A tryptophan on a helix near the N-terminus is the landmark of this site on the DUF4376 domain-containing protein of Phascolarctobacterium succinatutens. Charged residues share its helix, and a largely hydrophobic loop precedes it.

The target, possibly one domain of the full protein: MNIANIKLPEEWQLDLYKKGKISKLKNDRDNKEVEPIEYNGFLYDYDSKARERINAAIIALDDMGAGSRINWTSYNNYDVLVTAKDLRKIIANVAIRSNKLHTAYRLAKEKIEQATTKEEVDKITLEL

The starting 92-residue minibinder: SEEEIIIKAIDKEALKGIIQILEVAKEDLEKGEMSEEDMFKVYFVLELLAEKMMPGEAQKKMLKKVEKLKKVNKEELLEFIKKLLKKLKKAL

The predicted pose of the binder on its target:
Amino acid sequence: MNIANIKLPEEWQLDLYKKGKISKLKNDRDNKEVEPIEYNGFLYDYDSKARERINAAIIALDDMGAGSRINWTSYNNYDVLVTAKDLRKIIANVAIRSNKLHTAYRLAKEKIEQATTKEEVDKITLEL
Amino acid sequence: SEEEIIIKAIDKEALKGIIQILEVAKEDLEKGEMSEEDMFKVYFVLELLAEKMMPGEAQKKMLKKVEKLKKVNKEELLEFIKKLLKKLKKAL
Repeated sequence: MNIANIKLPEEWQLDLYKKGKISKLKNDRDNKEVEPIEYNGFLYDYDSKARERINAAIIALDDMGAGSRINWTSYNNYDVLVTAKDLRKIIANVAIRSNKLHTAYRLAKEKIEQATTKEEVDKITLEL
Repeated sequence: SEEEIIIKAIDKEALKGIIQILEVAKEDLEKGEMSEEDMFKVYFVLELLAEKMMPGEAQKKMLKKVEKLKKVNKEELLEFIKKLLKKLKKAL
């Protein structure tokens, strides 16, 4: 869509720029929420498929008895023996990361809404 | 009195700009050339129109409509743009 030559008032241009930045940061937040998560020196997948597998594995390990382990392939293709406790800690770390991401987005959006120049908007990032 | 002229000129020029943007969006939708990124630009322009030019209840109704339009297919968005363009051109 070629709209580069269409003139809007400067105030409207700034507000349109703000909407674009807020949308970009929202998308950045959503992408970061499903990135691999570090636990005990290894990175673990946490996309939608990985979340389903983690939950299923916790149920299976609970049924196998305390201290039971399963071989888990990390994001970097290392095989790691993990317990249900390990998998629960991975979920807890993701939840903490998600809370930080949602807080950072809310604060960034507020700063963008109050900005008065495109240069001020450009400086605003997700602060973790 | 000069401030009144500038405000009216800016408001009228803003409306012309919005119409031009929506005309480009209409043409690209008709050709099947609208990207996802360009769809978001259309939603932002519609939100800006509501926020800047529509009073109270009309603004709220328009913003609700834009949220629904994000969930519809491109054909429904195109029909909305066509109807909106007719109304905006009458307001000039």

None of these binders was made or assayed; structures and binding effects alike are predictions.

Binder helix 1 lies along the target's loop, M1 to P9, and reaches the tryptophan, W12. Binder helix 2 runs from target M1 across the target's helix, E11 to S23. Every change is to the binder, and each mutant is compared with the parent, the best design so far.

## Mutant 1

A25 on helix 1 grazes target M1, and F44 on helix 2 covers target K19, G20 and S23. What does A25G/F44N do?

Computed binding goes up, and this becomes the parent. N44 hydrogen-bonds to target S23 and the K19 backbone, while G25 remains marginal. Binder D28 now bonds to target M1, binder M34 leaves it, and binder F40 reaches target S23 and N27. A small amide plausibly suits this polar patch, though neither change is isolated.

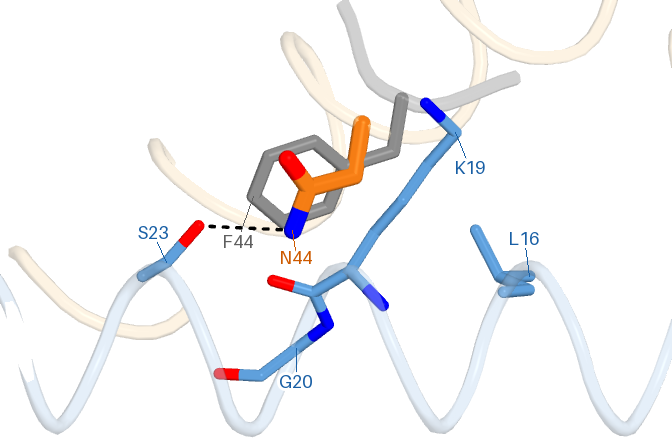
F44N beside target K19, G20 and S23, with the old side chain gray, the new orange and target residues blue. Throughout, dashed lines are the polar contacts of just the one model drawn; the text counts only contacts that most of the models share.

## Mutant 2

Q20 on helix 1 rests on target I6, and N44 bonds to target K19 and S23. How does Q20V/N44Q fare?

It is a much poorer predicted binder, with no reliable placement on the target. Glutamine's extra carbon may misalign the hydrogen bonds, but Q20V could also be responsible.

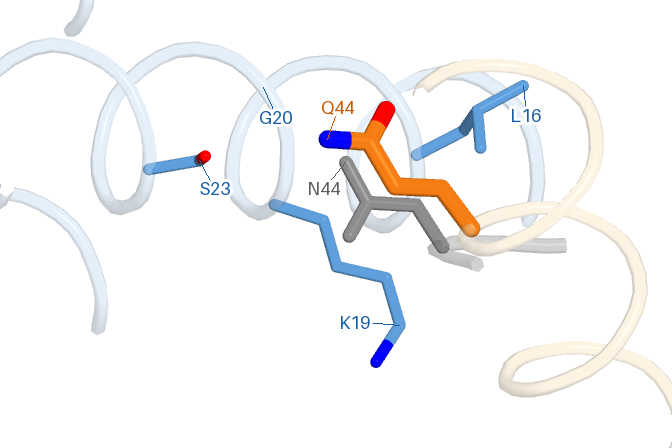
N44Q near target K19, G20 and S23.

## Mutant 3

On helix 2, F40 touches target S23 and N27, K41 bonds to target M1's backbone, and V45 brushes target L16. What follows from F40L/K41M/V45K?

The predicted effect is strongly negative. L40 keeps only S23, M41 loses the bond, and binder V24 leaves target M1 and I3. K45 presses against L16, perhaps burying a charge in hydrophobic surroundings.

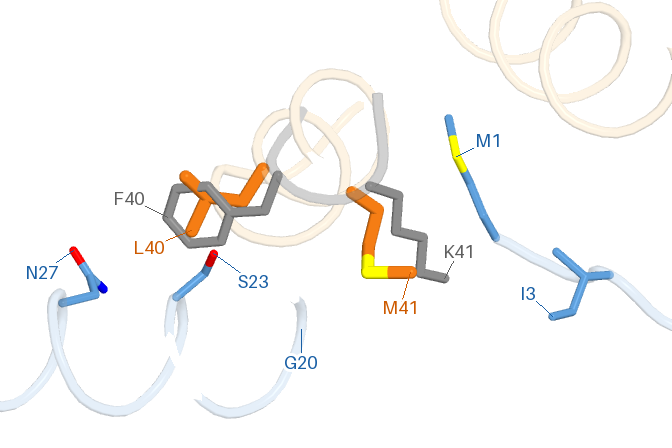
F40L/K41M with target M1, G20, S23 and N27.

## Mutant 4

F40 meets target S23 and N27, while L48 on helix 2 sits against target W12 and L16. Where does F40H/L48A lead?

Predicted binding is much weaker. H40 retains only S23, A48 touches target W12 and K19, and binder K41 loses its bond to target M1. Alanine probably underfills the space beside the tryptophan.

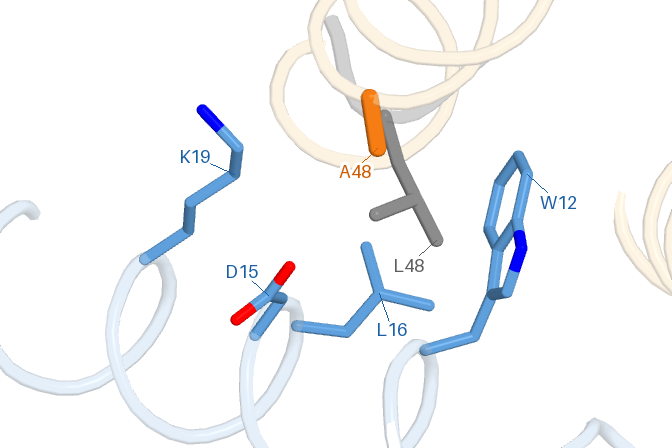
L48A among target W12, L16 and K19.

## Mutant 5

E13 on helix 1 has no steady partner. K52 on helix 2 lies on target W12 and forms salt bridges with target E11 and D15. What comes of E13Q/K52Q?

Computed binding goes down. Q13 stays unengaged, and Q52 keeps W12 but replaces the bridges with a hydrogen bond to D15. The missing positive charge is the likely cost.

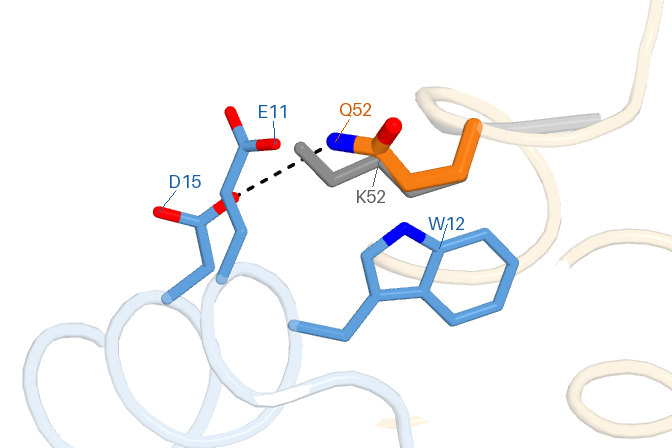
K52Q beside target E11, W12 and D15.

## Mutant 6

V24 on helix 1 nestles against target M1 and I3, and N44 bonds to target K19 and S23. How does V24W/N44E compare?

This is a far poorer predicted binder. W24 spreads over target M1, N2 and I6, and binder D28 loses its bond to M1, suggesting crowding. E44 keeps the S23 bond but loses the one to the K19 backbone, perhaps because a carboxylate cannot donate a hydrogen.

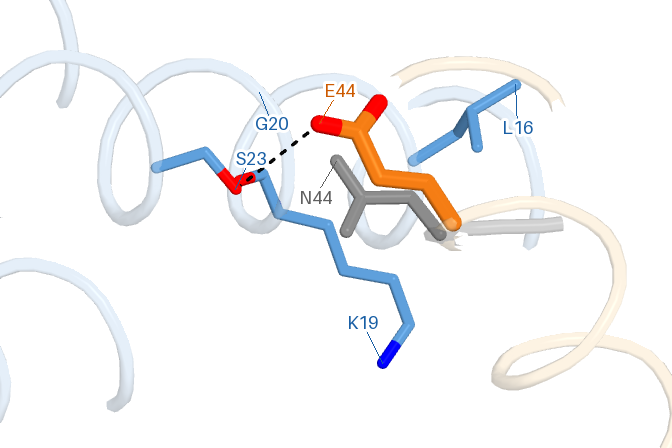
N44E facing target K19, G20 and S23.

## Mutant 7

G25 skims target M1, K41 bonds to its backbone, and E51 on helix 2 forms a salt bridge with target K19. What does G25T/K41Q/E51V do?

Computed binding drops sharply. T25 remains marginal, Q41 touches target M1 and I3 without the bond, binder D28 also loses its M1 bond, and V51 has no steady partner. These combined polar losses may explain the drop.

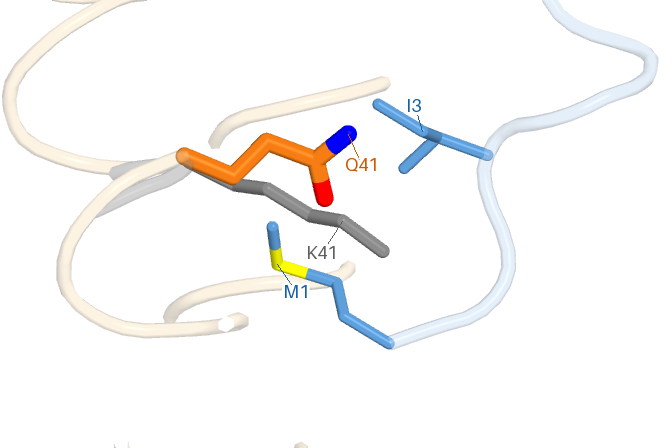
K41Q next to target M1 and I3.

## Mutant 8

E13 is unengaged, E51 pairs with target K19, and K52 meets target E11, W12 and D15. What about E13R/E51H/K52A?

The predicted effect is large and negative, and no dependable bound arrangement emerges. Removing neighboring salt bridges together probably undermines the hold on the target's helix.

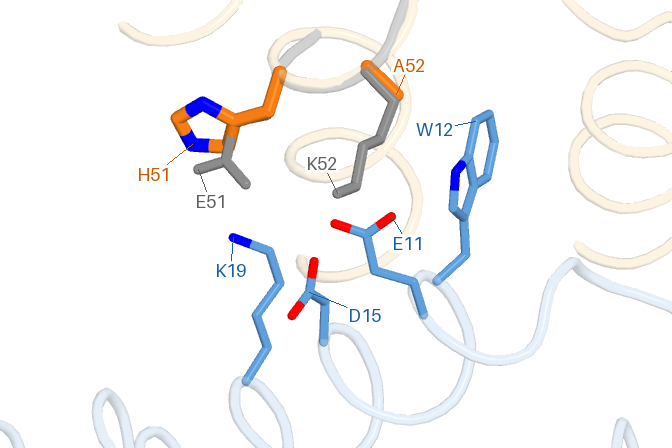
E51H/K52A laid onto the parent's pose, with target E11, W12, D15 and K19.

## Mutant 9

Q20 touches target I6, and L48 touches target W12 and L16. Which way does Q20K/L48V go?

Predicted binding is weaker. K20 keeps I6, and V48 keeps both partners while adding target K19, so the contacts do not explain the result. Valine's lower preference for helices is one possibility.

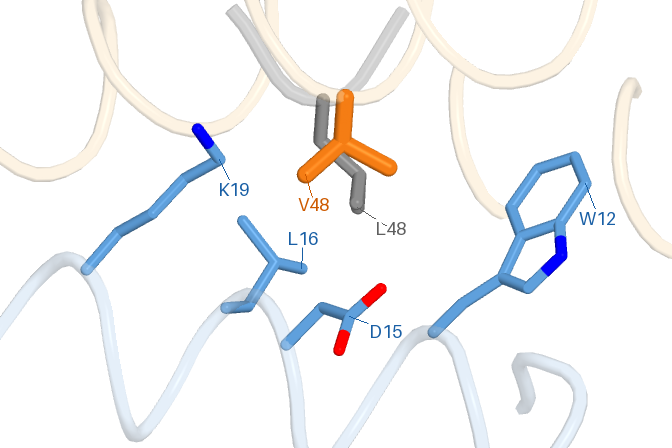
L48V with target W12, L16 and K19.

## Mutant 10

G17 on helix 1 lies close to target I6, K7 and L8. K52 bridges target E11 and D15 and, like its neighbor M53, touches target W12. What results from G17D/K52L/M53V?

Computed binding falls steeply, leaving the binder's placement uncertain. Leucine cannot form the bridges, aspartate may crowd the loop, and valine may fall short of W12.

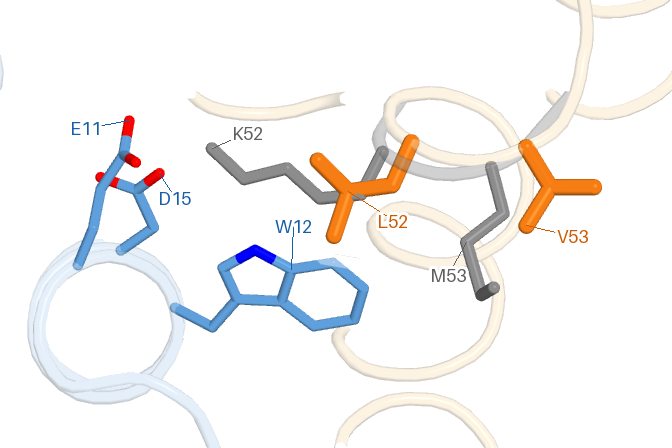
K52L/M53V laid onto the parent's pose, with target E11, W12 and D15.

## Mutant 11

I21 on helix 1 fits among target I3, I6 and L8, G25 grazes target M1, and E51 pairs with target K19. How does I21W/G25F/E51W fare?

It is a much poorer predicted binder and cannot be placed with confidence. The rings may overfill the space by the loop, while W51 gives up the charge that matched K19.

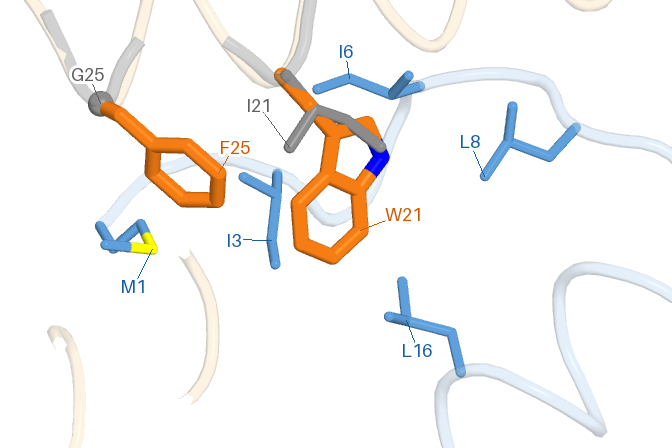
I21W/G25F against target M1, I3, I6 and L8.

## Mutant 12

V24 contacts target M1 and I3, and K52 contacts target E11, W12 and D15. What does V24F/K52M bring?

Predicted binding is far weaker, with no trustworthy complex to inspect. Two earlier suspects recur, an aromatic at 24 and an uncharged residue at 52, but their shares cannot be separated.

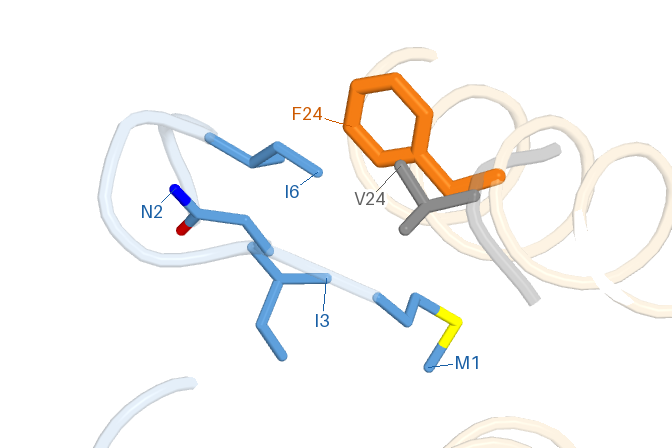
V24F near target M1, N2, I3 and I6.

## Mutant 13

On helix 2, E36 brushes target N27, E47 forms a salt bridge with target K19, and M53 rests on target W12. What happens with E36I/E47K/M53K?

The predicted effect is strongly negative, and the binding geometry is unresolved. K47 would probably repel K19, and K53 puts a charge where a hydrophobic side chain met the tryptophan.

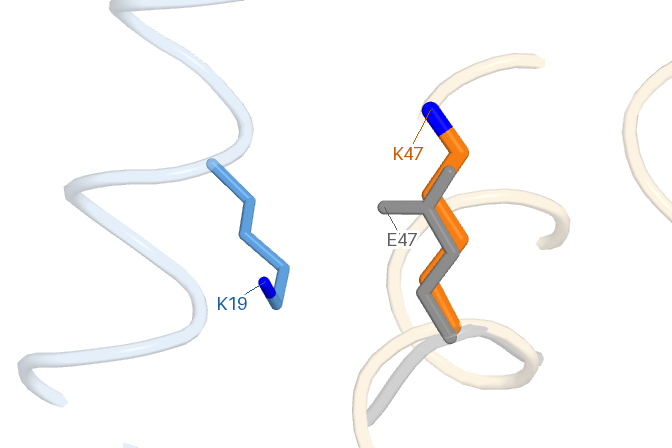
E47K beside target K19.

## Mutant 14

On helix 1, D11 grazes target P9 and A14 sits on target P9 and W12. F40 touches target S23 and N27. How does D11N/A14G/F40T compare?

It is a better predicted binder and becomes the parent. The new residues make only glancing contacts, but binder I10 and E13 now reach target P9, and binder M34 regains target M1. Binder I18 and I21 leave target L8. Glycine may let helix 1 settle closer to the proline, though any of the changes could contribute.

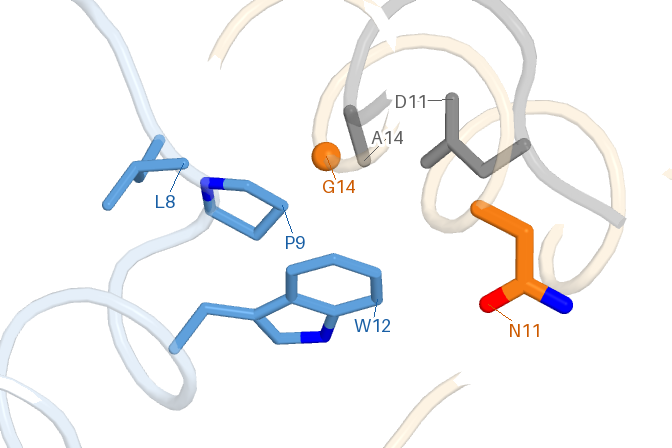
D11N/A14G with target L8, P9 and W12.

## Mutant 15

On helix 1, I18 touches target W12 and D28 bonds to target M1's backbone. L48 also rests on W12. What follows from I18V/D28Q/L48V?

Computed binding goes down. V18 scarcely reaches W12, and Q28 loses the bond. V48 touches target W12, D15, L16 and K19, but these wider contacts apparently do not offset the losses.

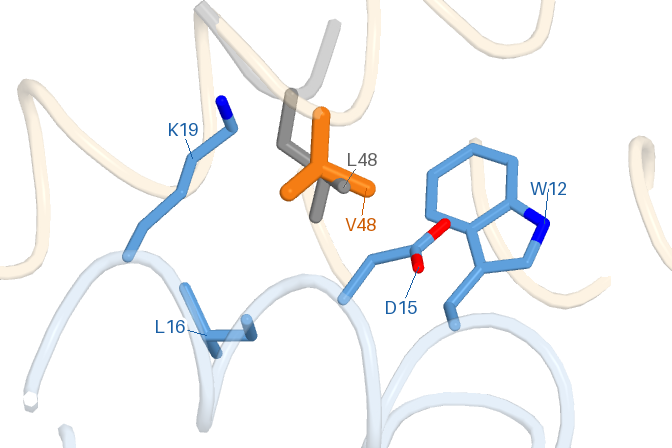
L48V among target W12, D15, L16 and K19.

## Mutant 16

T40 skims target S23, and E51 pairs with target K19. What is the effect of T40S/E51R?

The predicted effect is negative. S40 still skims S23, whereas R51 sets a positive charge near K19. Exchanging attraction for repulsion is the likelier cause.

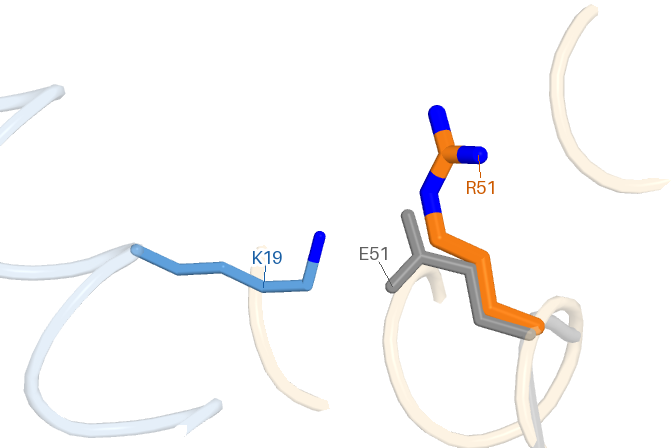
E51R next to target K19.

## Mutant 17

Q20 lies on target I6, and in this parent K41 only brushes target M1 and I3. Where does Q20E/K41Y lead?

Predicted binding is about the same, so the parent stays. E20 keeps I6, and Y41 covers target M1, I3 and L16. Binder I21 trades target I3 for L8, and binder D28 loses its M1 bond. Gains and losses may cancel.

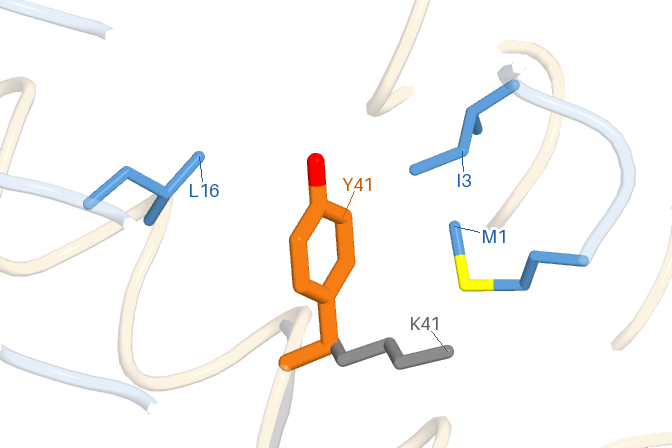
K41Y with target M1, I3 and L16.

## Mutant 18

L15 on helix 1 grazes target W12, and M53 lies against it. What does L15Y/M53L do?

Computed binding goes far down. Both new residues meet W12 much as before, while binder V24 loses target I3 and binder I21 gains target L8. These modest shifts do not explain so large a drop.

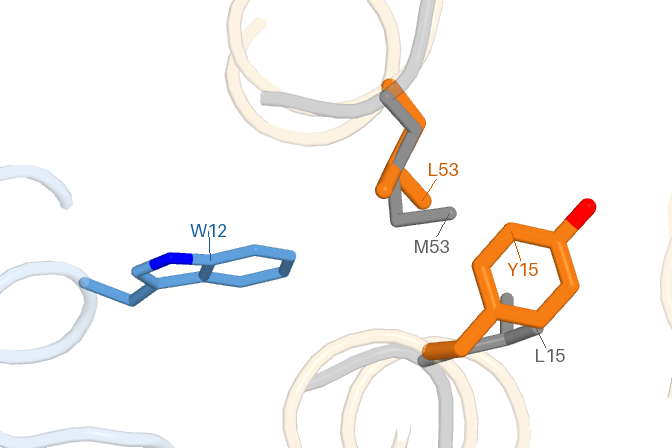
L15Y/M53L around target W12.

## What the target wants

The best design is mutant 14, a far better predicted binder than the start, with a confidently modelled interface. It carries D11N/A14G/A25G/F40T/F44N.

Its sequence: SEEEIIIKAINKEGLKGIIQILEVGKEDLEKGEMSEEDMTKVYNVLELLAEKMMPGEAQKKMLKKVEKLKKVNKEELLEFIKKLLKKLKKAL

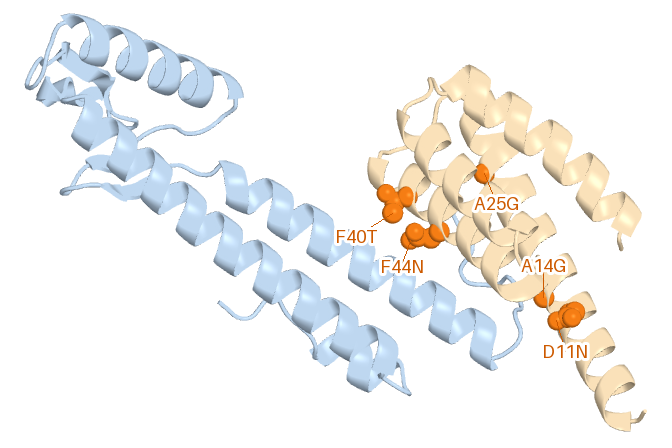
The final complex, with the target pale blue, the binder pale orange and side chains that differ from the start as orange spheres.

Every mutant combines changes, so preferences at single positions are inferences. Around target W12, the predictions favor keeping the binder's hydrophobic I18, L48 and M53. Along the target's loop they favor aliphatic I21 and V24, glycines at 14 and 25, and D28 and D38 to hydrogen-bond with target M1's backbone.

On the target's helix they favor matched polar partners: binder K52 for target E11 and D15, binder E47 and E51 for target K19, and the short amide of binder N44 for target S23 and the K19 backbone. Position 40 needs no aromatic ring. The predictions disfavor removing or reversing those charges, lengthening residue 44, shrinking residue 48, and placing large aromatics at 21, 24 or 25.